Designing a minibinder against a Chloroflexota N-acetyltransferase

The target is an N-acetyltransferase from Chloroflexota, or possibly one domain of it.

Target sequence: MRIRNYRQADEPSVIQIQRVAMQEDGLAEKSVSDLQDWLANSTMDALLNTFVINDDDDELNTWGQAGTLDGLEGETVGFVTVQLYQDRRSYHFLCRGAVHPQHRRENGGRILLVGALNRARILATEFEFEAEQEGLPIYFEALLPERDPASARLAARFEMHPTEEPAPQGMRLYRRELYVEEA

Its site is a mostly helical surface that mixes charged and hydrophobic side chains, with additional residues from both ends of the chain. The binder has 93 residues and faces this surface mainly through helices 4 and 5.

Starting binder sequence: MKKEKEVKKLEELLESIDLVAKFSKEEERKELEKELKKAKDLDSFMRLLHKFLRKVKRKVAKEDPEGVKRFRKQMKASLEKADKIGIELFFNN

Structure prediction before any mutation:
Amino acid sequence: MRIRNYRQADEPSVIQIQRVAMQEDGLAEKSVSDLQDWLANSTMDALLNTFVINDDDDELNTWGQAGTLDGLEGETVGFVTVQLYQDRRSYHFLCRGAVHPQHRRENGGRILLVGALNRARILATEFEFEAEQEGLPIYFEALLPERDPASARLAARFEMHPTEEPAPQGMRLYRRELYVEEA
Amino acid sequence: MKKEKEVKKLEELLESIDLVAKFSKEEERKELEKELKKAKDLDSFMRLLHKFLRKVKRKVAKEDPEGVKRFRKQMKASLEKADKIGIELFFNN
């Protein structure tokens, strides 16, 4: 699988991935319409802070030379977006996204969260000094499907822990501090 | 090897940054380069670089507060470069 920045042309694929994930994971239908509205109304944020993964599986590709044909990217099978917000004197990098249910055991969630975490580190350069001086924590957070047993395993790989905070239907919020000590 | 070449480029970029050169020791930069060459995945690669740059940032903030705004730009550019390098090394290779 390959990761890249979201392009406006990916919108139909990203919406379809969210729709299929909503059905599989028991999420609210509003999750699809909210994503669609956000992509349409926050285009610059989406272009900068959203990532997609493509399935370059040789079963689906007609590559003559090991997938080296120019412009051959494969099917888009997952996405993540990172949004920064400040709440009550803490900073939050909140990840939302999905991997197509038929592609979930292919390491896609891990690849997407690495991309999101790196983007959060880059964005944090703008305010991390002030946050440190004020004693304000900077969190890295993900909404993961509650019914998928892989969610807790994925979160643990990124040193995120489940929270008891309210989350959208079918989701659980996982959190860590952005700057963890290296293990 | 291509990894060693790309890591060397990143280390040379860091040495060219005046606030990094001023507020880090040569042995610290060489240790970072060694650790980056050994990193097994993109998360470890980026975590190592980010940790190093945060140490430099703290020294800049303490000893050259007027340099903090400029260092933020340098830190951001370094992390963006490293992210692109790391994607090519760990996902597109």

All structures and outcomes here are computed, and none has been confirmed by experiment. Each candidate carries one or more binder mutations and is compared with the parent sequence, meaning the best design so far.

1. Q: For binding to the target, is K57M with I87R an upgrade or a downgrade? A: A predicted upgrade. In helix 4, binder position 57 trades a salt bridge with target E128 for packing on target F129, a ring well suited to methionine's flexible, nonpolar chain. Binder H50 and R54 pick up contacts with E128. In helix 5, R87 lies against target I3, as isoleucine does. Neither mutation can be credited alone, and both enter the parent sequence.

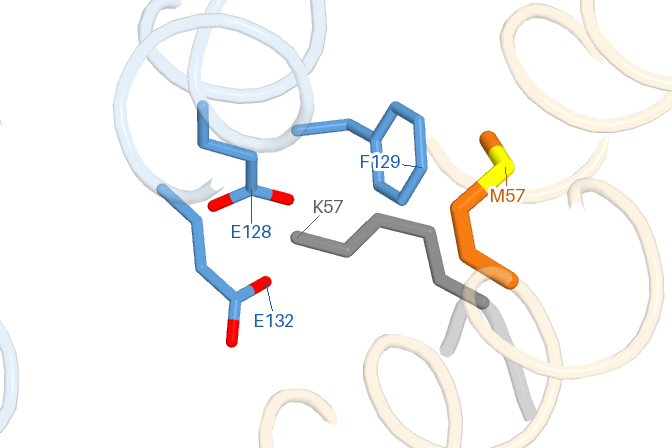
K57M is shown with target E128, F129 and E132, with the old side chain gray, the new one orange and target residues blue. Only one of the repeated predictions is pictured each time, with dashes for its possible hydrogen bonds; the text follows the consensus of the predictions, so the two can differ.

2. Q: Is complex formation favored or disfavored by R54H? A: Neither, in the prediction. In helix 4, arginine rests on target E128 and Y179 and pairs with target E181. The shorter histidine keeps the E128 packing and hydrogen-bonds to target E128 and E132, so one set of contacts may offset the other. The parent sequence stays.

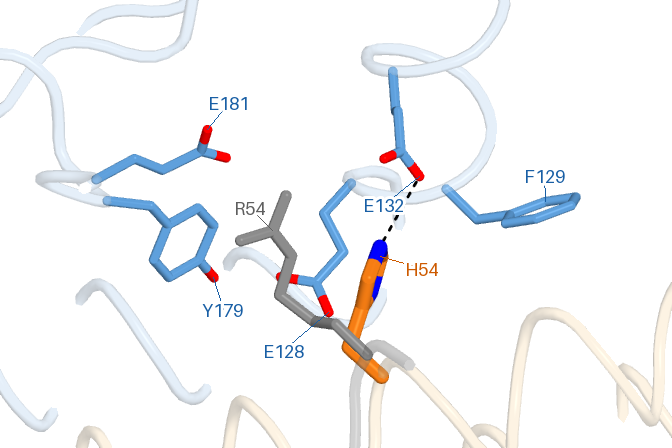
R54H is shown with target E128, E132, Y179 and E181.

3. Q: What is the likely effect of L42F, R47K and D83S together? A: Likely no real change in binding. In helix 4, the larger F42 reaches target N118 as well as V114, while K47 loses a salt bridge to target E159 and remains near the positive target R121. In helix 5, S83 preserves the hydrogen bond to N118. None is carried forward.

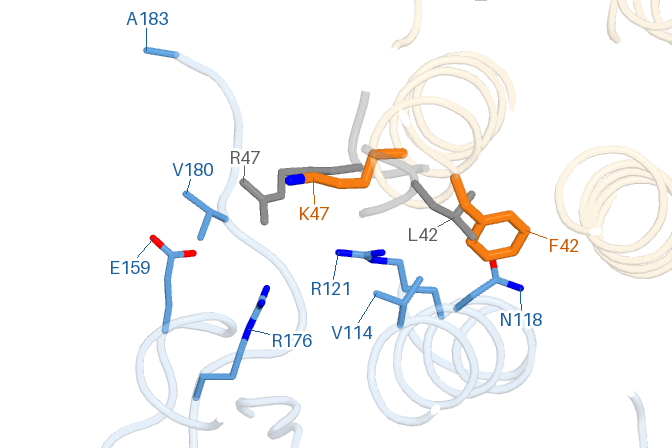
R47K and L42F appear with target V114, N118, R121 and E159.

4. Q: Which bin fits K51P with L79A: stronger binder, weaker binder, or no change? A: A much weaker binder, as modelled. Binder K51 only grazes the target, but proline there could distort helix 4. In helix 5, alanine hardly reaches target I122, which leucine packs against, and binder K76 also loses its I122 contact. Either mutation could be responsible, and both are dropped.

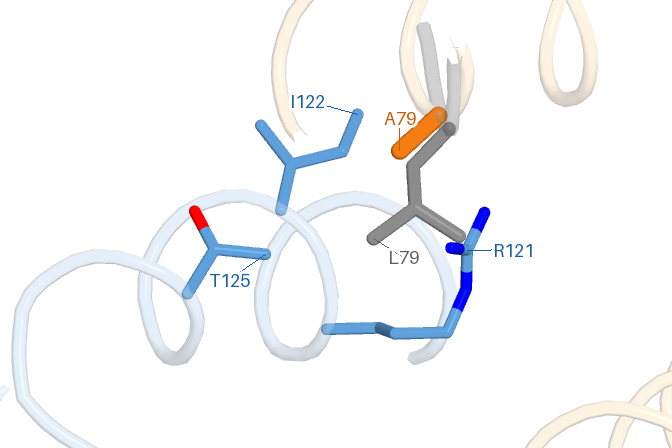
L79A is shown beside target R121, I122 and T125.

5. Q: Does D43N weaken or strengthen the association with the target? A: It is predicted to strengthen it. This helix 4 aspartate forms salt bridges with target R121 and R176, but also sits near the negative target E159. Neutral asparagine hydrogen-bonds to R121, so relief of repulsion may outweigh the lost charge pairs. D43N joins the parent sequence.

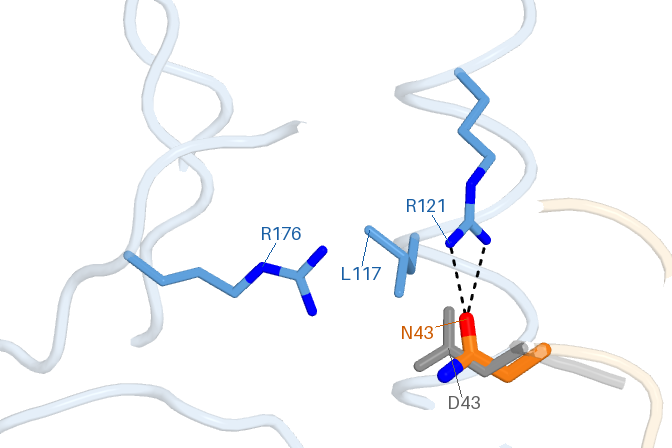
D43N appears with target L117, R121 and R176.

6. Q: Is N92T an upgrade or a downgrade for binding? A: Neither; it is a predicted sideways move. Asparagine and threonine, both small and polar, only brush target R2 from the binder's terminal loop, so there seems little to gain or lose. The parent sequence keeps N92.

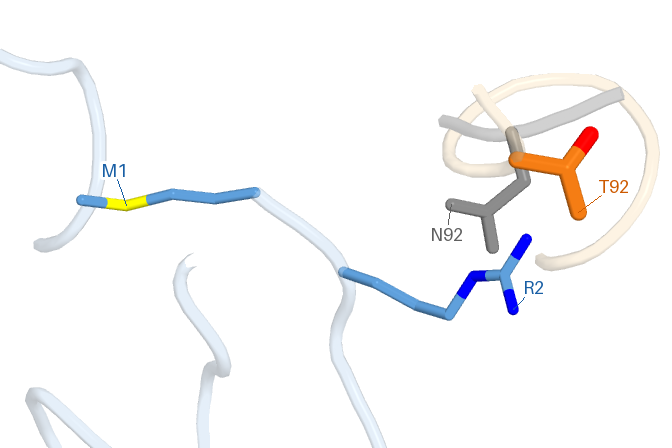
N92T is shown near target M1 and R2.

7. Q: Does R58K favor or disfavor complex formation? A: Neither; computed binding is about the same. Both side chains are long and positive, and both form a salt bridge from helix 4 to target E132, which plausibly explains the tie. The parent sequence keeps R58.

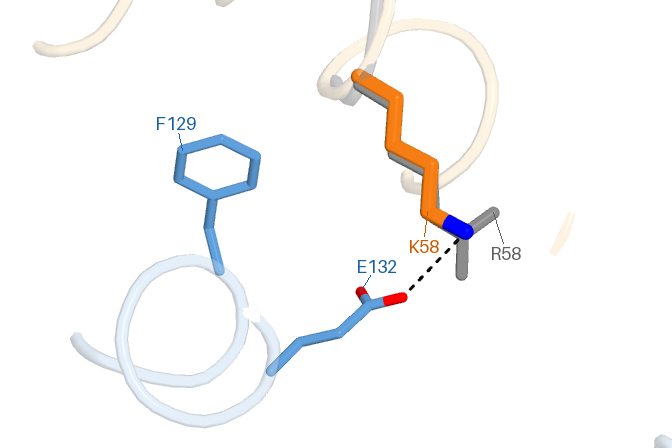
R58K appears beside target F129 and E132.

8. Q: What is the likely effect of K51A, R72Y and K76L? A: Likely a large loss in binding. Helix 5 gives up two salt bridges, from R72 to target E130 and from K76 to target E126. Tyrosine lies against target T125 and F129, but neither it nor leucine supplies a charge. In helix 4, A51 scarcely reaches target E182. The lost bridges are a plausible cause, though this candidate cannot isolate them. All three mutations are discarded.

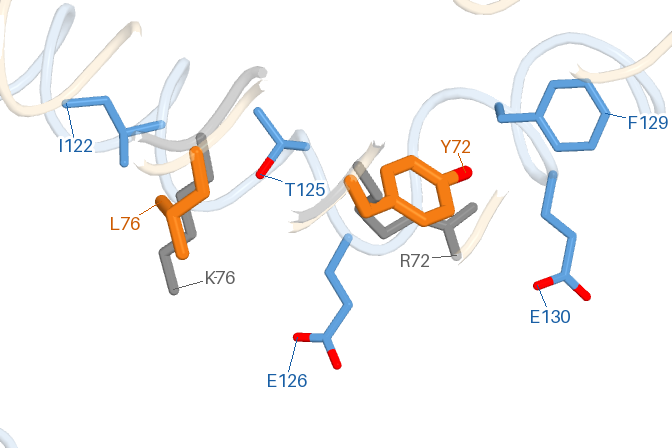
R72Y and K76L are shown with target I122, T125, E126, F129 and E130.

9. Q: Do M46E, E80R and N93L give a stronger binder, a weaker binder, or no change? A: A far weaker binder, by prediction. In helix 4, E46 gains a salt bridge to target R121 but puts a charge where methionine packs. In helix 5, E80R turns attraction to target R119 into a meeting of like charges. Binder loop position 93 has no lasting contact either way. Either charge change may be costly, and the parent sequence stays.

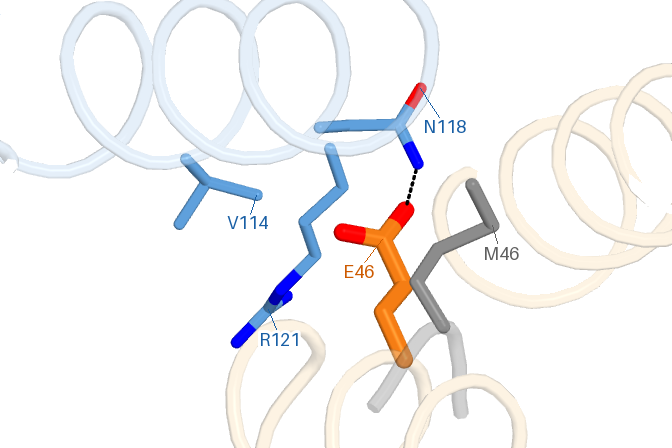
M46E appears with target V114, N118 and R121.

10. Q: Does N92Q weaken or strengthen the association? A: It is expected to do neither. The longer glutamine turns a glancing contact with target R2 into a hydrogen bond. A bond from a terminal loop may be worth little when water can satisfy the same groups. The mutation is not kept.

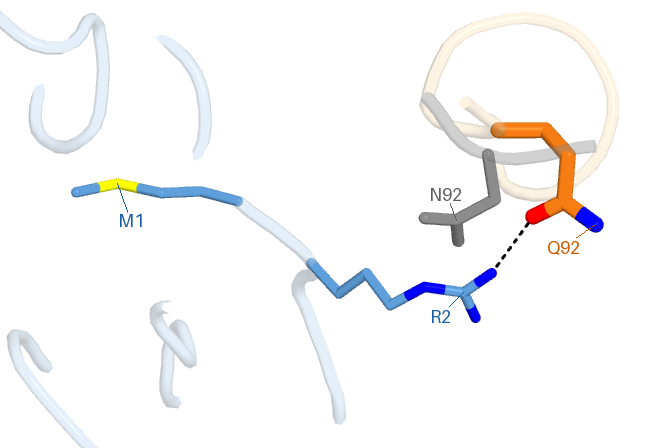
N92Q is shown beside target M1 and R2.

11. Q: Is M46R with R72P an upgrade or a downgrade for binding? A: A large predicted downgrade. Binder R46 hydrogen-bonds to target N118, but P72 loses the salt bridge to target E130 and the hydrogen bond to the backbone of target T125. Proline may also bend helix 5. The binder shifts on the site, and its L42, N43 and H50 each lose a contact. Neither mutation is retained.

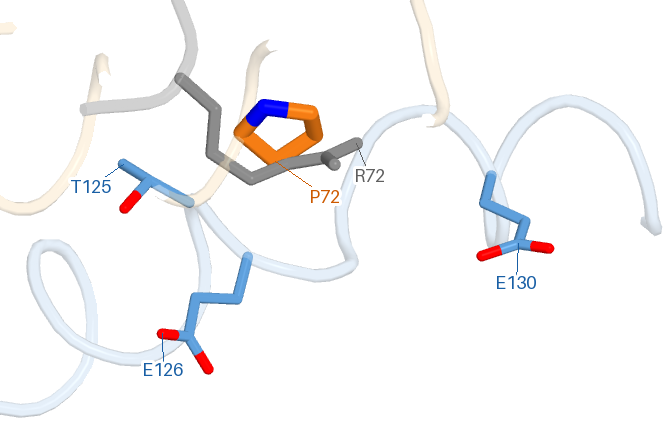
R72P appears with target T125, E126 and E130.

12. Q: Is complex formation favored or disfavored by K76M? A: Strongly disfavored, as modelled. From helix 5, lysine lays its carbon chain against target I122 and pairs its charged tip with target E126. Methionine is similar in size but merely touches E126. As a single mutation, this suggests that the position needs charge as well as reach. K76 stays.

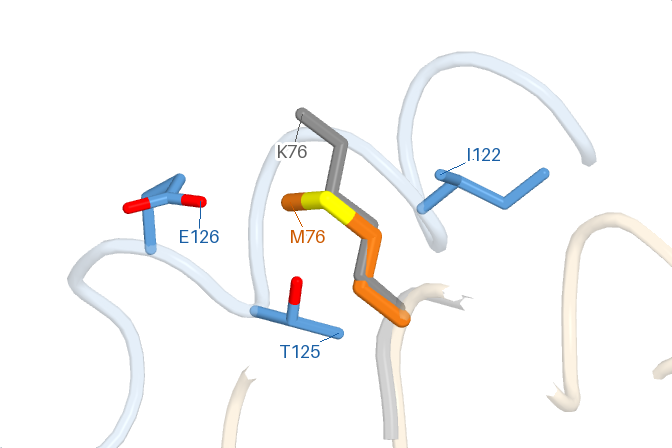
K76M is shown with target I122, T125 and E126.

13. Q: What is the likely effect of R72N? A: Likely a large loss in binding. Arginine stretches across target T125 and E126, hydrogen-bonds to the T125 backbone and pairs with target E130. Short, neutral asparagine only skims T125 and E126, so polarity alone appears insufficient at this helix 5 position. R72 stays.

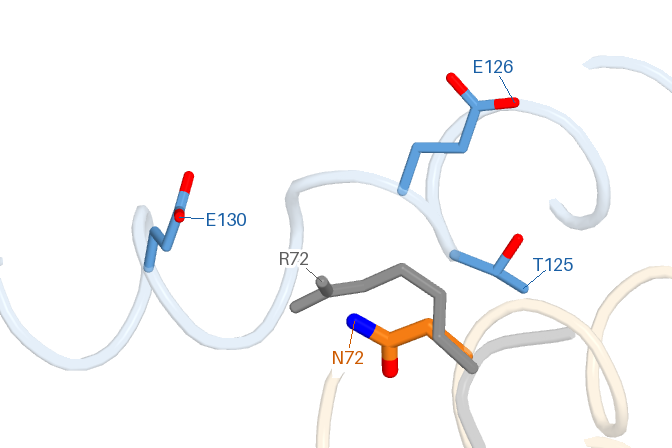
R72N is shown beside target T125, E126 and E130.

14. Q: Where do R47M, K51R and F91N together belong: stronger binder, weaker binder, or no change? A: Stronger binder, by prediction. In helix 4, R47 pairs with target E159 and E181 but lies near the positive target R121 and R176. Neutral M47 rests on target E182 instead, perhaps easing repulsion, and binder R51 keeps lysine's contact with E182. In the binder's loop, N91 gives up packing on target I3, I111 and V114. Their separate effects are unknown, and all three enter the parent sequence.

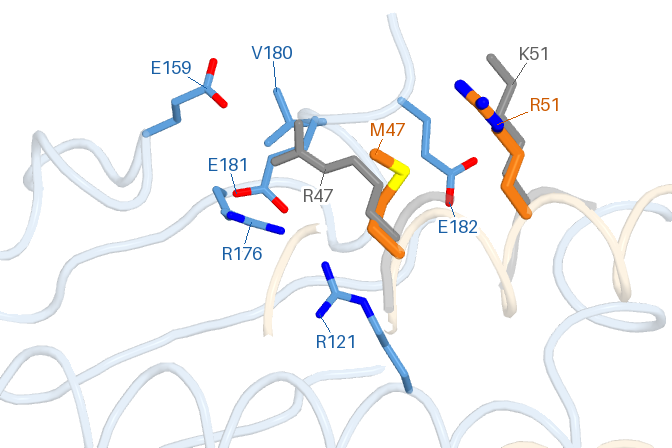
R47M and K51R appear with target R121, E159, R176, E181 and E182.

15. Q: Do M46I, R54F and A61K weaken or strengthen the association? A: They are predicted to weaken it greatly. All lie in helix 4. Branched I46 loses methionine's contact with target I122. F54 meets target E128, F129 and E132, but gives up target Y179 and a salt bridge to target E182. A new bridge from K61 to target E130 apparently cannot compensate. The parent sequence stays.

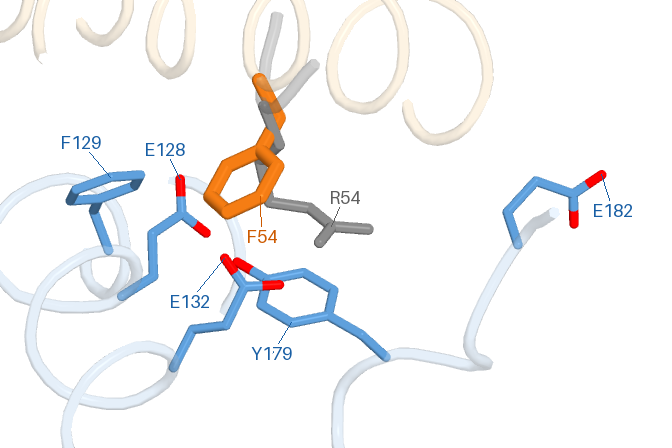
R54F is shown with target E128, F129, E132, Y179 and E182.

16. Q: Is M47P with R87K an upgrade or a downgrade for binding? A: A steep computed downgrade. P47 contacts target R121 and E181, while binder N43 loses its hydrogen bonds to both. Proline cannot donate a backbone hydrogen bond and may disturb helix 4. In helix 5, K87 touches target I3 in place of arginine's hydrogen bond to target N5 and packing on target F51. Both mutations are dropped.

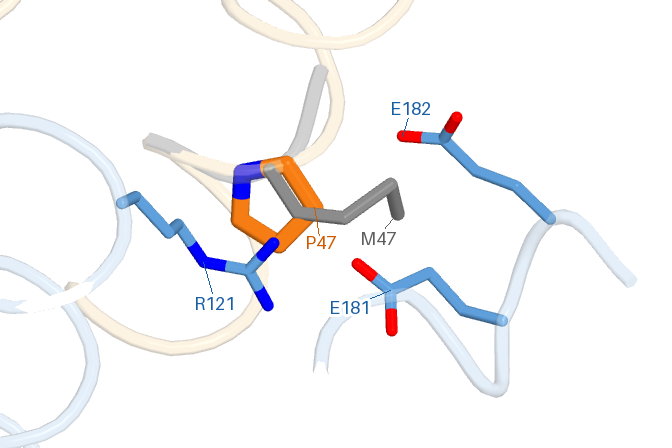
M47P appears beside target R121, E181 and E182.

17. Q: Do R51E and M57Y favor or disfavor complex formation? A: They strongly disfavor it in the prediction. In helix 4, E51 brings a negative charge near target E182, while Y57 still lies against target F129. Binder N43 and M46 also lose contacts. Repulsion is a reasonable explanation, but tyrosine's bulk may contribute. Neither mutation is kept.

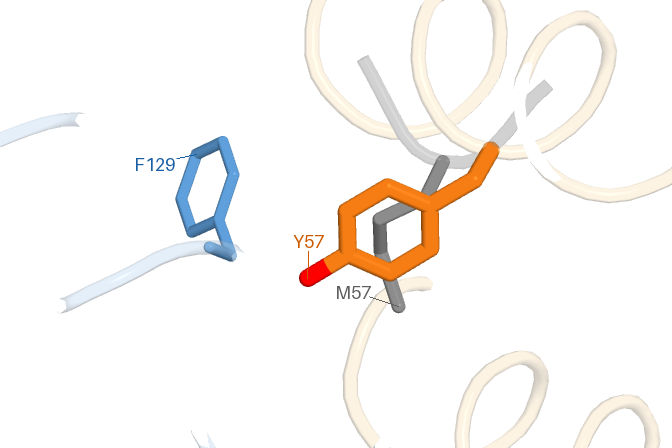
M57Y is shown with target F129.

18. Q: What is the likely effect of H50Q, R72H and K76L? A: Likely a large loss in binding. In helix 4, Q50 keeps contact with target R121 but loses target E128 and Y179. In helix 5, H72 retains the bond to the target T125 backbone and L76 still meets target I122, yet the salt bridges to target E130 and E126 disappear. This fits the single mutations at 72 and 76, leaving the share of H50Q unknown. The parent sequence stays.

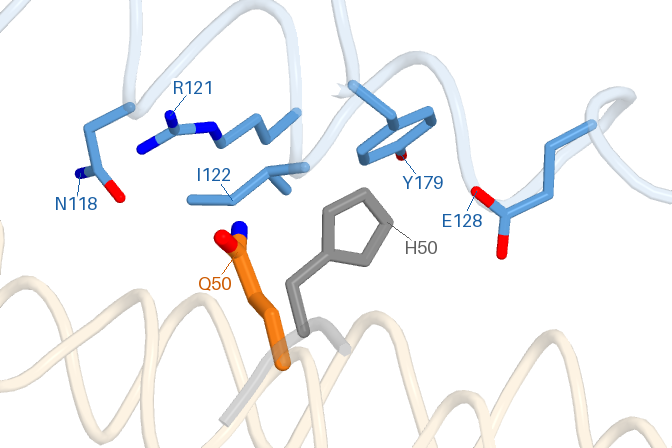
H50Q appears with target R121, E128 and Y179.

The best design overall is candidate 14, which carries D43N, R47M, K51R, K57M, I87R and F91N. Its predicted binding is far better than that of the starting design, and its interface is modelled with confidence.

Final binder sequence: MKKEKEVKKLEELLESIDLVAKFSKEEERKELEKELKKAKDLNSFMMLLHRFLRKVMRKVAKEDPEGVKRFRKQMKASLEKADKIGRELFNNN

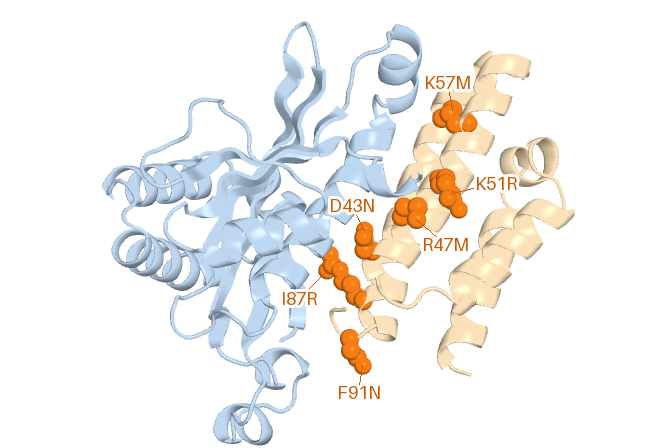
The final complex is shown with the target pale blue, the binder pale orange and side chains that differ from the start as orange spheres.

What the predictions favor most clearly is a pair of long, positive side chains on binder helix 5: R72 reaching target T125 and E130, and K76 spanning target I122 and E126. Nearby, binder L79 covers I122 and binder E80 pairs with target R119, although support for these two comes only from combined mutations.

On binder helix 4, the predictions favor neutral residues facing the mixed charges of target R121, E159 and R176: asparagine at 43 and, less certainly, methionine at 47. The best design also uses methionines at 46 and 57 to pack against target I122 and F129, respectively, H50 to engage target E128, and positive residues at 51, 54 and 58 beside target glutamates. Histidine at 54 or lysine at 58 serves about equally well, and polar swaps at binder loop position 92 make little difference.

The predictions argue against removing the charge at binder position 72 or 76. With less certainty, they also argue against putting proline in either contact helix or placing like charges beside target R119 or E182.